Student: The target is a MarR-type helix-turn-helix protein from Bacillales: MENLSIHEIVERYIQLTHEVWKRGEALIRDEIGEVLTNDQHYLLRYIYRQKRCTPTELAAAFSVQKSAITAIINRLVEKNLIKRTQDVDDRRVIYLTLTDQGEILYEQTEAKIFKLVESIITKFNQQEIESFLKMYGKLAEILKETQ
The starting design is a 94-residue minibinder: GVPLTEEERREYREIVEKYFEGFGLPPEQIEKMIKVVLKAVESESSSPENLWEILKEYGISDEEFEEMADHNPLMFAQHILHVVVVWKLVRKNR

Predicted complex (target, then binder):
């Protein structure tokens, strides 16, 4: 069997990354899309884990401009899934927190996504998944150092 | 940044075109995104702010970008940035 050239490896890597991303996003959309877009769910997850955050923190976390995040924030506020709260010490600072309804919906959609991911992961044997996680972790570290 | 050579432009253009065809974008949007990615790869910065400036430079509004992303612009932007960083790494090792 011939060894792949660096050009073939790069092309294959880009193709695989696209395919995994596109198919994974479609599977998530199939699970939760009647109630949330994928981005809306990811934003709720981030706020849930942080307890509260500012729009600036969200833009940084998702590597986008504040204007792009603001549109999603407005839609989540309109759905009564998140709310704006003034900072106690500086009334010009606005925090975003989940509402009770938002927390319930997030937990429901996160459970569906967890089951989806579990169903995919269990198709690998233990050795395969450990090897994948090791190599994927190395990739993540290399990418972090390049940025 | 280091400008792309004519050979690099031809090679990367072909790969980028196939990449965005996979998203189902119409040819006009694919052409814009090819220009965006190639410009980003040439750029000194890999920052999200730089990507958004380049998108604006090529006339891609927030609304158009959201439609390209099938209403998931956050993950779409992160994926584009990932591809750009990978190509910068490849160029650095040549």
């Amino acid at each position: 069997m011939e060894n792949l050239s660096i050009h073939e490896i790069v092309e294959r890597y880009i193709q695989l990354t696209h395919e995994v991303w596109k198919r994974g996003e479609a599977l998530i959309r199939d699970e939760i899309g009647e109630v949330l877009t994928n981005d809306q769910h990811y934003l709720l997850r981030y706020i849930y884990r942080q307890k509260r955050c500012t729009p600036t923190e969200l833009a940084a976390a998702f590597s986008v401009q504040k204007s792009a995040i603001t549109a999603i924030i407005n839609r989540l506020v309109e759905k009564n899934l998140i709310k704006r709260t003034q900072d106690v010490d500086d009334r010009r600072v606005i925090y975003l927190t989940l509402t009770d309804q938002g927390e319930i919906l997030y937990e429901q959609t996160e459970a569906k996504i967890f089951k989806l991911v579990e169903s995919i992961i269990t198709k690998f044997n233990q050795q395969e998944i450990e090897s994948f996680l090791k190599m994927y972790g190395k990739l993540a570290e290399i990418l972090k150092e390049t940025q | 940044g280091v400008p792309l050579t004519e050979e690099e432009r031809r090679e990367y253009r072909e790969i980028v075109e196939k990449y965005f065809e996979g998203f189902g974008l119409p040819p006009e949007q694919i052409e814009k995104m090819i220009k965006v990615v190639l410009k980003a790869v040439e750029s000194e910065s890999s920052s999200p702010e730089n990507l958004w400036e380049i998108l604006k430079e090529y006339g891609i509004s927030d609304e158009e970008f959201e439609e390209m992303a099938d209403h998931n612009p956050l993950m779409f932007a992160q994926h584009i940035l990932h591809v750009v960083v990978v190509w910068k790494l490849v160029r650095k090792n040549r």
How does it sit?

Tutor: Everything I say about structure and binding is computed, not measured. The binder's fifth helix lies against target Tyr13, Ile14 and Trp21, with Leu74 at its start nestled by target Val64 and Ile72. Just before it, binder Asn72 hydrogen-bonds to the backbone of target Asn38 and Asp39. The first helix lies along target Glu11 and His18, and the third reaches target Ser63 to Ala68.

Student: True or false: mutating binder glutamate 11 to isoleucine and leucine 89 to tyrosine weakens predicted binding.

Tutor: False; it binds about as well. Ile11 trades a hydrogen bond to target His7 for packing, and the larger Tyr89 reaches target Ile142 and Thr146. The starting design remains the running best.

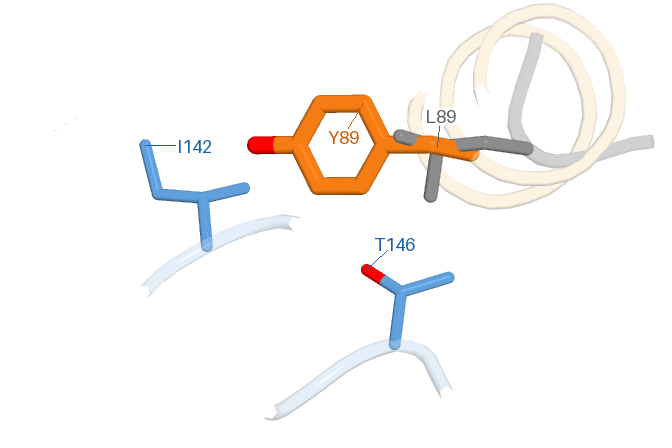
Leucine 89 to tyrosine by target Ile142 and Thr146, with the old side chain gray, the new orange and the target blue. Only one of the repeated predictions is pictured each time, with dashes for its possible hydrogen bonds; the text follows the consensus of the predictions, so the two can differ.

Student: Are isoleucine 15 to leucine, tyrosine 19 to phenylalanine and leucine 74 to phenylalanine likely to make it stickier?

Tutor: No, likely unchanged, so they are dropped. Leu15 and Phe19 still meet target Glu11 and His18. Phe74 adds target Leu43, suggesting that this hydrophobic pocket has room for a ring.

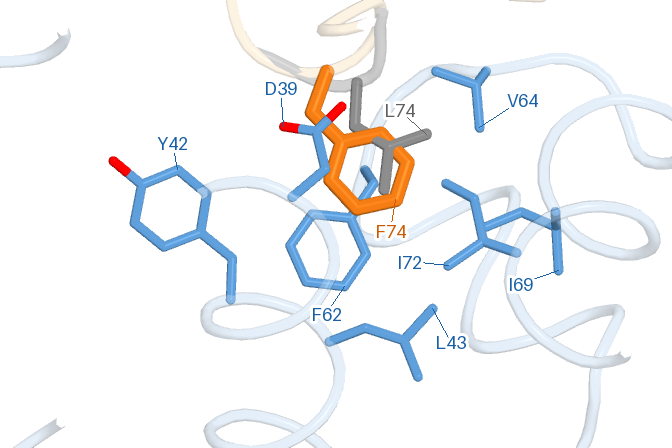
Leucine 74 to phenylalanine among target Leu43, Phe62, Val64 and Ile72.

Student: How do tryptophan 52 to tyrosine, glutamate 66 to aspartate and valine 85 to leucine affect recognition?

Tutor: Predicted recognition improves, making this the running best. Tyr52 keeps target Gln65 and Ala68, while binder Pro48 takes over target Val64. Leu85 shifts from target Thr146 to Gln147, and the shorter Asp66 loses the salt bridge to target Arg75. These contacts don't clearly explain the gain.

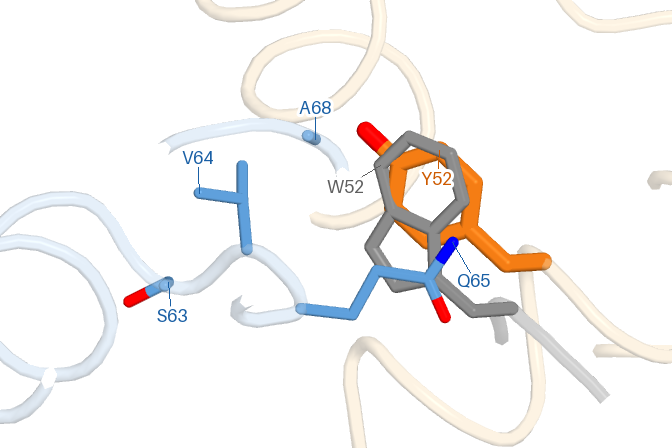
Tryptophan 52 to tyrosine near target Val64, Gln65 and Ala68.

Student: Leucine 74 to alanine with histidine 79 to phenylalanine: good idea or bad?

Tutor: Bad; predicted binding drops sharply, and the binder cannot be placed reliably. Alanine presumably underfills the pocket at target Val64 and Ile72, while phenylalanine removes a polar ring beside target Trp21. Either could be responsible.

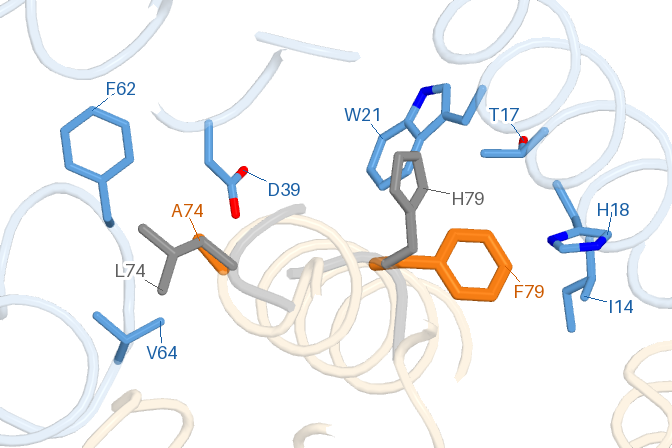
Leucine 74 to alanine and histidine 79 to phenylalanine, with target Trp21, Asp39 and Val64.

Student: True or false: with aspartate 70 to methionine, leucine 81 to phenylalanine and valine 83 to leucine, it falls behind the running best.

Tutor: False; predicted binding holds, and the running best stays. Met70 gives up the salt bridge to target Arg29. Phe81 rests against target Ser63 and Gln147, perhaps compensating, and Leu83 keeps target Ile14.

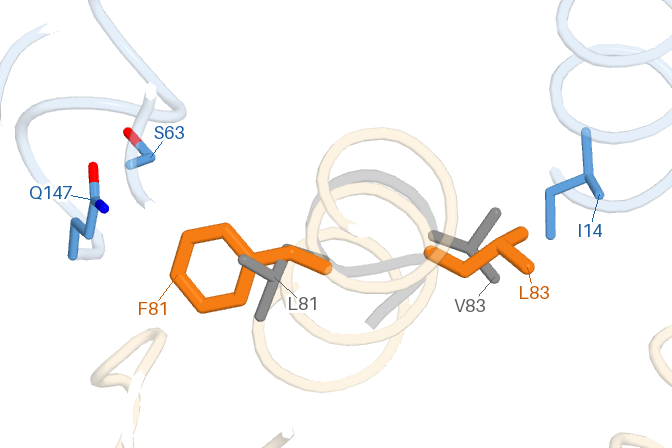
Leucine 81 to phenylalanine and valine 83 to leucine, with target Ile14, Ser63 and Gln147.

Student: Would methionine 75 to phenylalanine and leucine 89 to phenylalanine make it stickier?

Tutor: No, likely less sticky. Phe89 settles against target Ile142, but Phe75 swaps target Tyr42 for Trp21, and binder Asn72 stops packing on target Asn38. A rigid ring may fit less well here than flexible methionine.

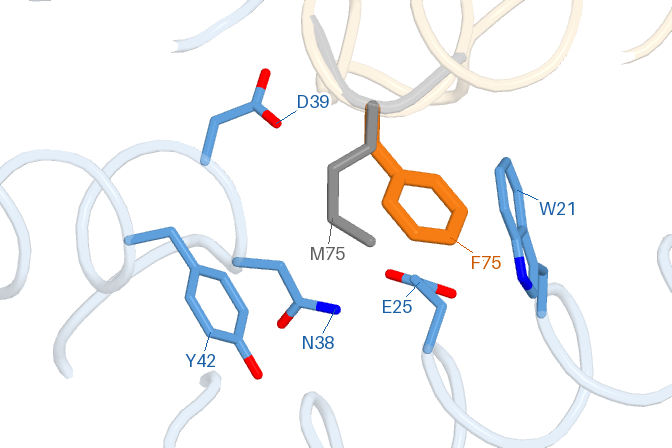
Methionine 75 to phenylalanine near target Trp21, Asp39 and Tyr42.

Student: What do aspartate 70 to proline and lysine 92 to glutamate do to recognition?

Tutor: Predicted recognition suffers. Position 92 has no lasting contact either way. Pro70 loses target Arg29, and binder Asn72 loses its hydrogen bonds to the target backbone. The Met70 variant managed without the salt bridge, so I suspect proline distorts the loop.

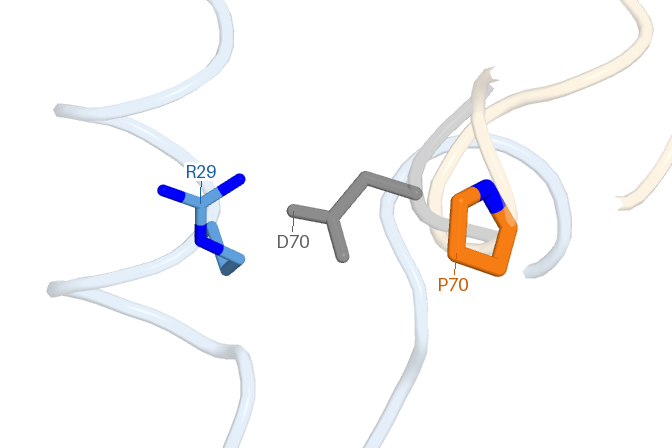
Aspartate 70 to proline beside target Arg29.

Student: Glutamate 11 to glutamine, asparagine 72 to aspartate and valine 83 to alanine: good or bad?

Tutor: Bad; modelled binding drops. Gln11 loses the hydrogen bond to target His7, and Ala83 only grazes target Ile14. Asp72 gains a salt bridge to target Arg29, but loses a hydrogen bond to target Glu25 and brings negative charge near target Asp39. Repulsion and lost packing may both contribute.

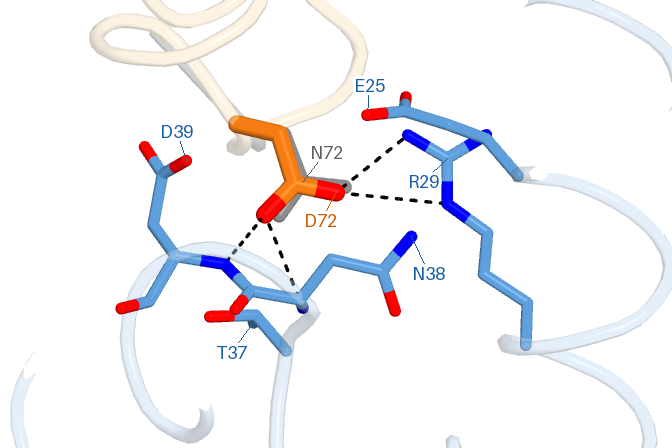
Asparagine 72 to aspartate among target Glu25, Arg29, Asn38 and Asp39.

Student: True or false: glutamate 14 to arginine and tyrosine 19 to methionine leave it binding less well.

Tutor: False; it is predicted to bind far better and becomes the running best. Glu14 had no stable partner, whereas positively charged Arg14 forms a salt bridge with target Glu11. Met19 stays against target His18 and adds a backbone hydrogen bond to it, while binder His79 now hydrogen-bonds to His18 too. The mutations share the credit.

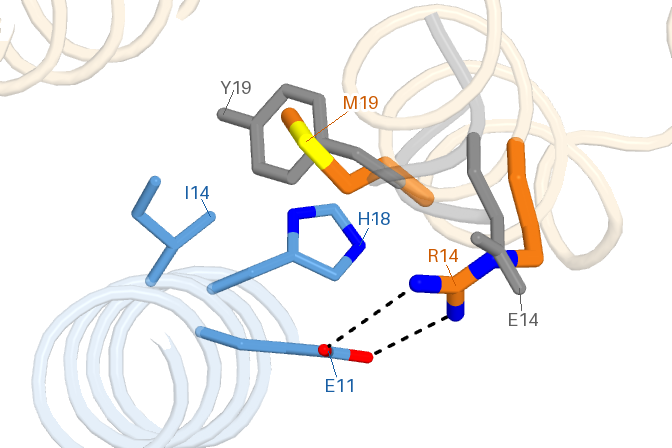
Glutamate 14 to arginine and tyrosine 19 to methionine, with target Glu11, Ile14 and His18.

Student: Is it stickier with phenylalanine 23 to leucine, proline 48 to leucine and methionine 75 to glycine?

Tutor: No, likely less sticky. Leu23 adds target Lys22, but Leu48 loses target Val64, and binder Tyr52 leaves target Gln65 and Ala68. Gly75, lacking a side chain, abandons target Glu25, Tyr42 and Phe62, probably leaving a hollow.

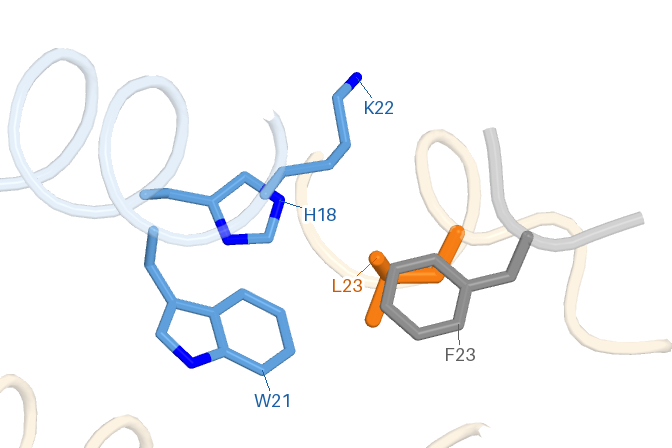
Phenylalanine 23 to leucine by target His18, Trp21 and Lys22.

Student: Help me understand the effect of arginine 14 to valine and lysine 92 to phenylalanine.

Tutor: Predicted recognition suffers greatly. Short, uncharged Val14 cannot pair with target Glu11. Lys92 only brushed target Thr146 and Phe92 finds no partner, so the lost salt bridge is the likelier cause.

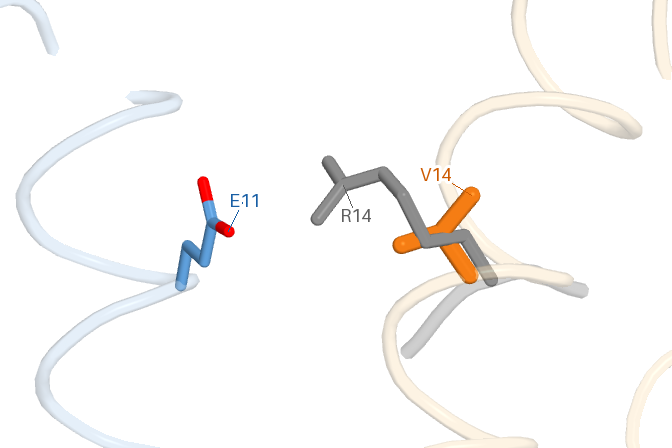
Arginine 14 to valine opposite target Glu11.

Student: Phenylalanine 23 to proline plus valine 86 to tyrosine: good idea?

Tutor: Bad idea; expected affinity falls steeply. Pro23 loses target His18 and Trp21 and, lacking a backbone NH, may disrupt its helix. Tyr86 adds target Val10, though its bulk could crowd target Tyr13 and Ile14.

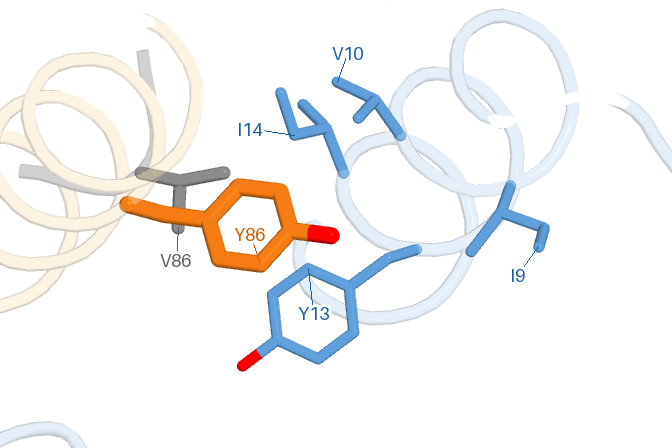
Valine 86 to tyrosine among target Val10, Tyr13 and Ile14.

Student: True or false: phenylalanine 76 to leucine and leucine 85 to lysine weaken binding.

Tutor: False; predicted binding is about equal, and neither is kept. Leu76 still meets target Trp21. Lys85 replaces packing on target Leu143 with a hydrogen bond to its backbone, so this spot seems to accept either chemistry.

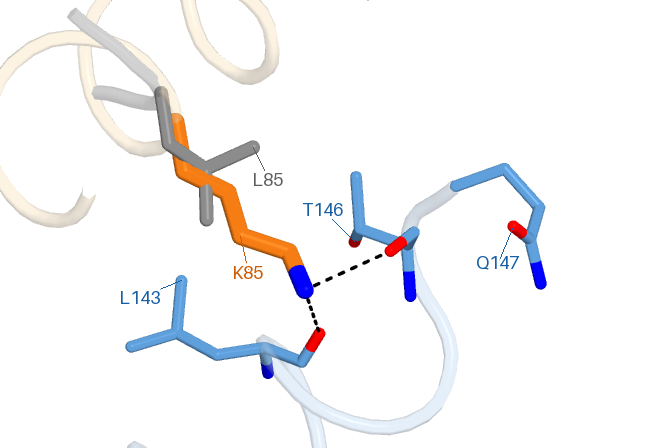
Leucine 85 to lysine near target Leu143, Thr146 and Gln147.

Student: Are phenylalanine 23 to leucine and leucine 81 to histidine likely to make it stickier?

Tutor: Yes, likely stickier, and this becomes the running best. Leu23 keeps target His18 and Trp21 and again adds Lys22. Leu81 scarcely reached target Ser63, and His81 has no regular partner. Neither mutation is isolated, but the earlier Leu23 variant probably suffered from its accompanying mutations.

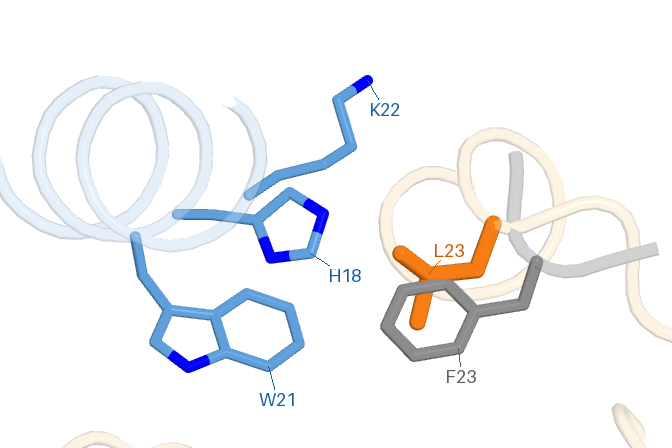
Phenylalanine 23 to leucine alongside target His18, Trp21 and Lys22.

Student: How does recognition respond to phenylalanine 76 to leucine with histidine 79 to asparagine?

Tutor: It suffers badly in the prediction, with no dependable bound arrangement. Leu76 was tolerated earlier, which points toward Asn79. His79 lay against target Thr17, His18 and Trp21 and hydrogen-bonded to His18; a smaller amide probably cannot do both jobs.

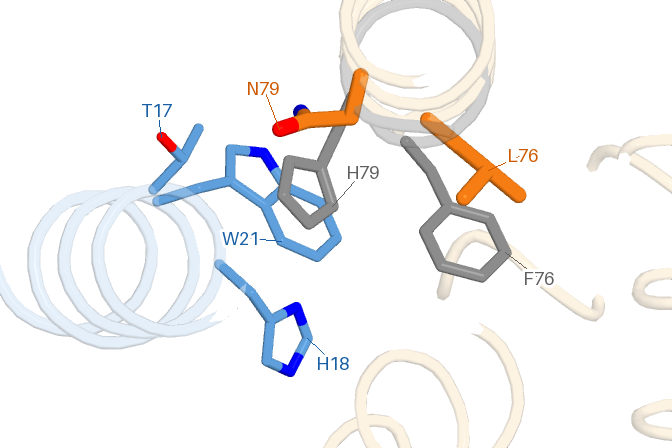
Histidine 79 to asparagine and phenylalanine 76 to leucine, by target Thr17, His18 and Trp21.

Student: Histidine 82 to tryptophan and valine 86 to leucine: good or bad?

Tutor: Bad; computed binding plunges. Leu86 keeps target Tyr13 and Ile14, but Trp82 loses histidine's hydrogen bond and packing with Tyr13. The larger ring may simply not fit.

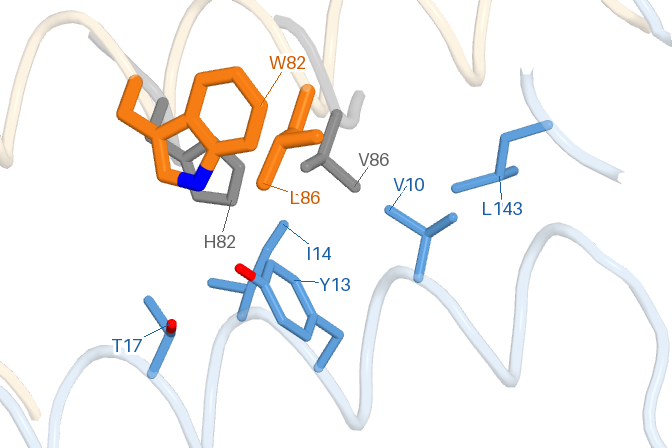
Histidine 82 to tryptophan and valine 86 to leucine, near target Tyr13, Ile14 and Leu143.

Student: Which design is best overall?

Tutor: The variant carrying Arg14, Met19, Leu23, Tyr52, Asp66, His81 and Leu85. It is predicted to bind far better than the start, with a confidently modelled interface.
Its sequence is: GVPLTEEERREYRRIVEKMFEGLGLPPEQIEKMIKVVLKAVESESSSPENLYEILKEYGISDEEFDEMADHNPLMFAQHIHHVVLVWKLVRKNR

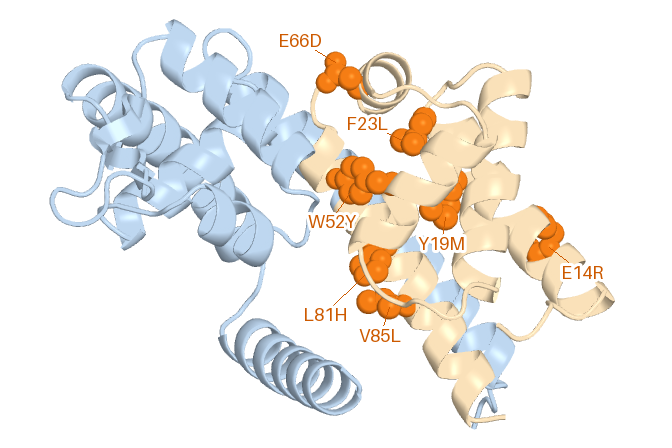
The final complex, with the target pale blue, the binder pale orange and mutated side chains as orange spheres.

Student: What does this target want from a binder?

Tutor: Mutations came in groups, so each preference is an inference. The predictions favor a positive charge at binder position 14, facing target Glu11, and histidines at 79 and 82, which combine packing with hydrogen bonds to target His18 and Tyr13. They favor substantial hydrophobic side chains at 74, by target Val64 and Ile72, and at 19 and 23, along target His18. Flexible methionine suits 75, against target Tyr42, and neutral asparagine suits 72, beside target Asp39. Valines at 83 and 86 suffice for target Ile14.

They argue against proline at 23 or 70, shrinking 74 or 75, replacing either histidine, and large rings at 75 or 86. Extra contacts alone do not ensure better predicted binding.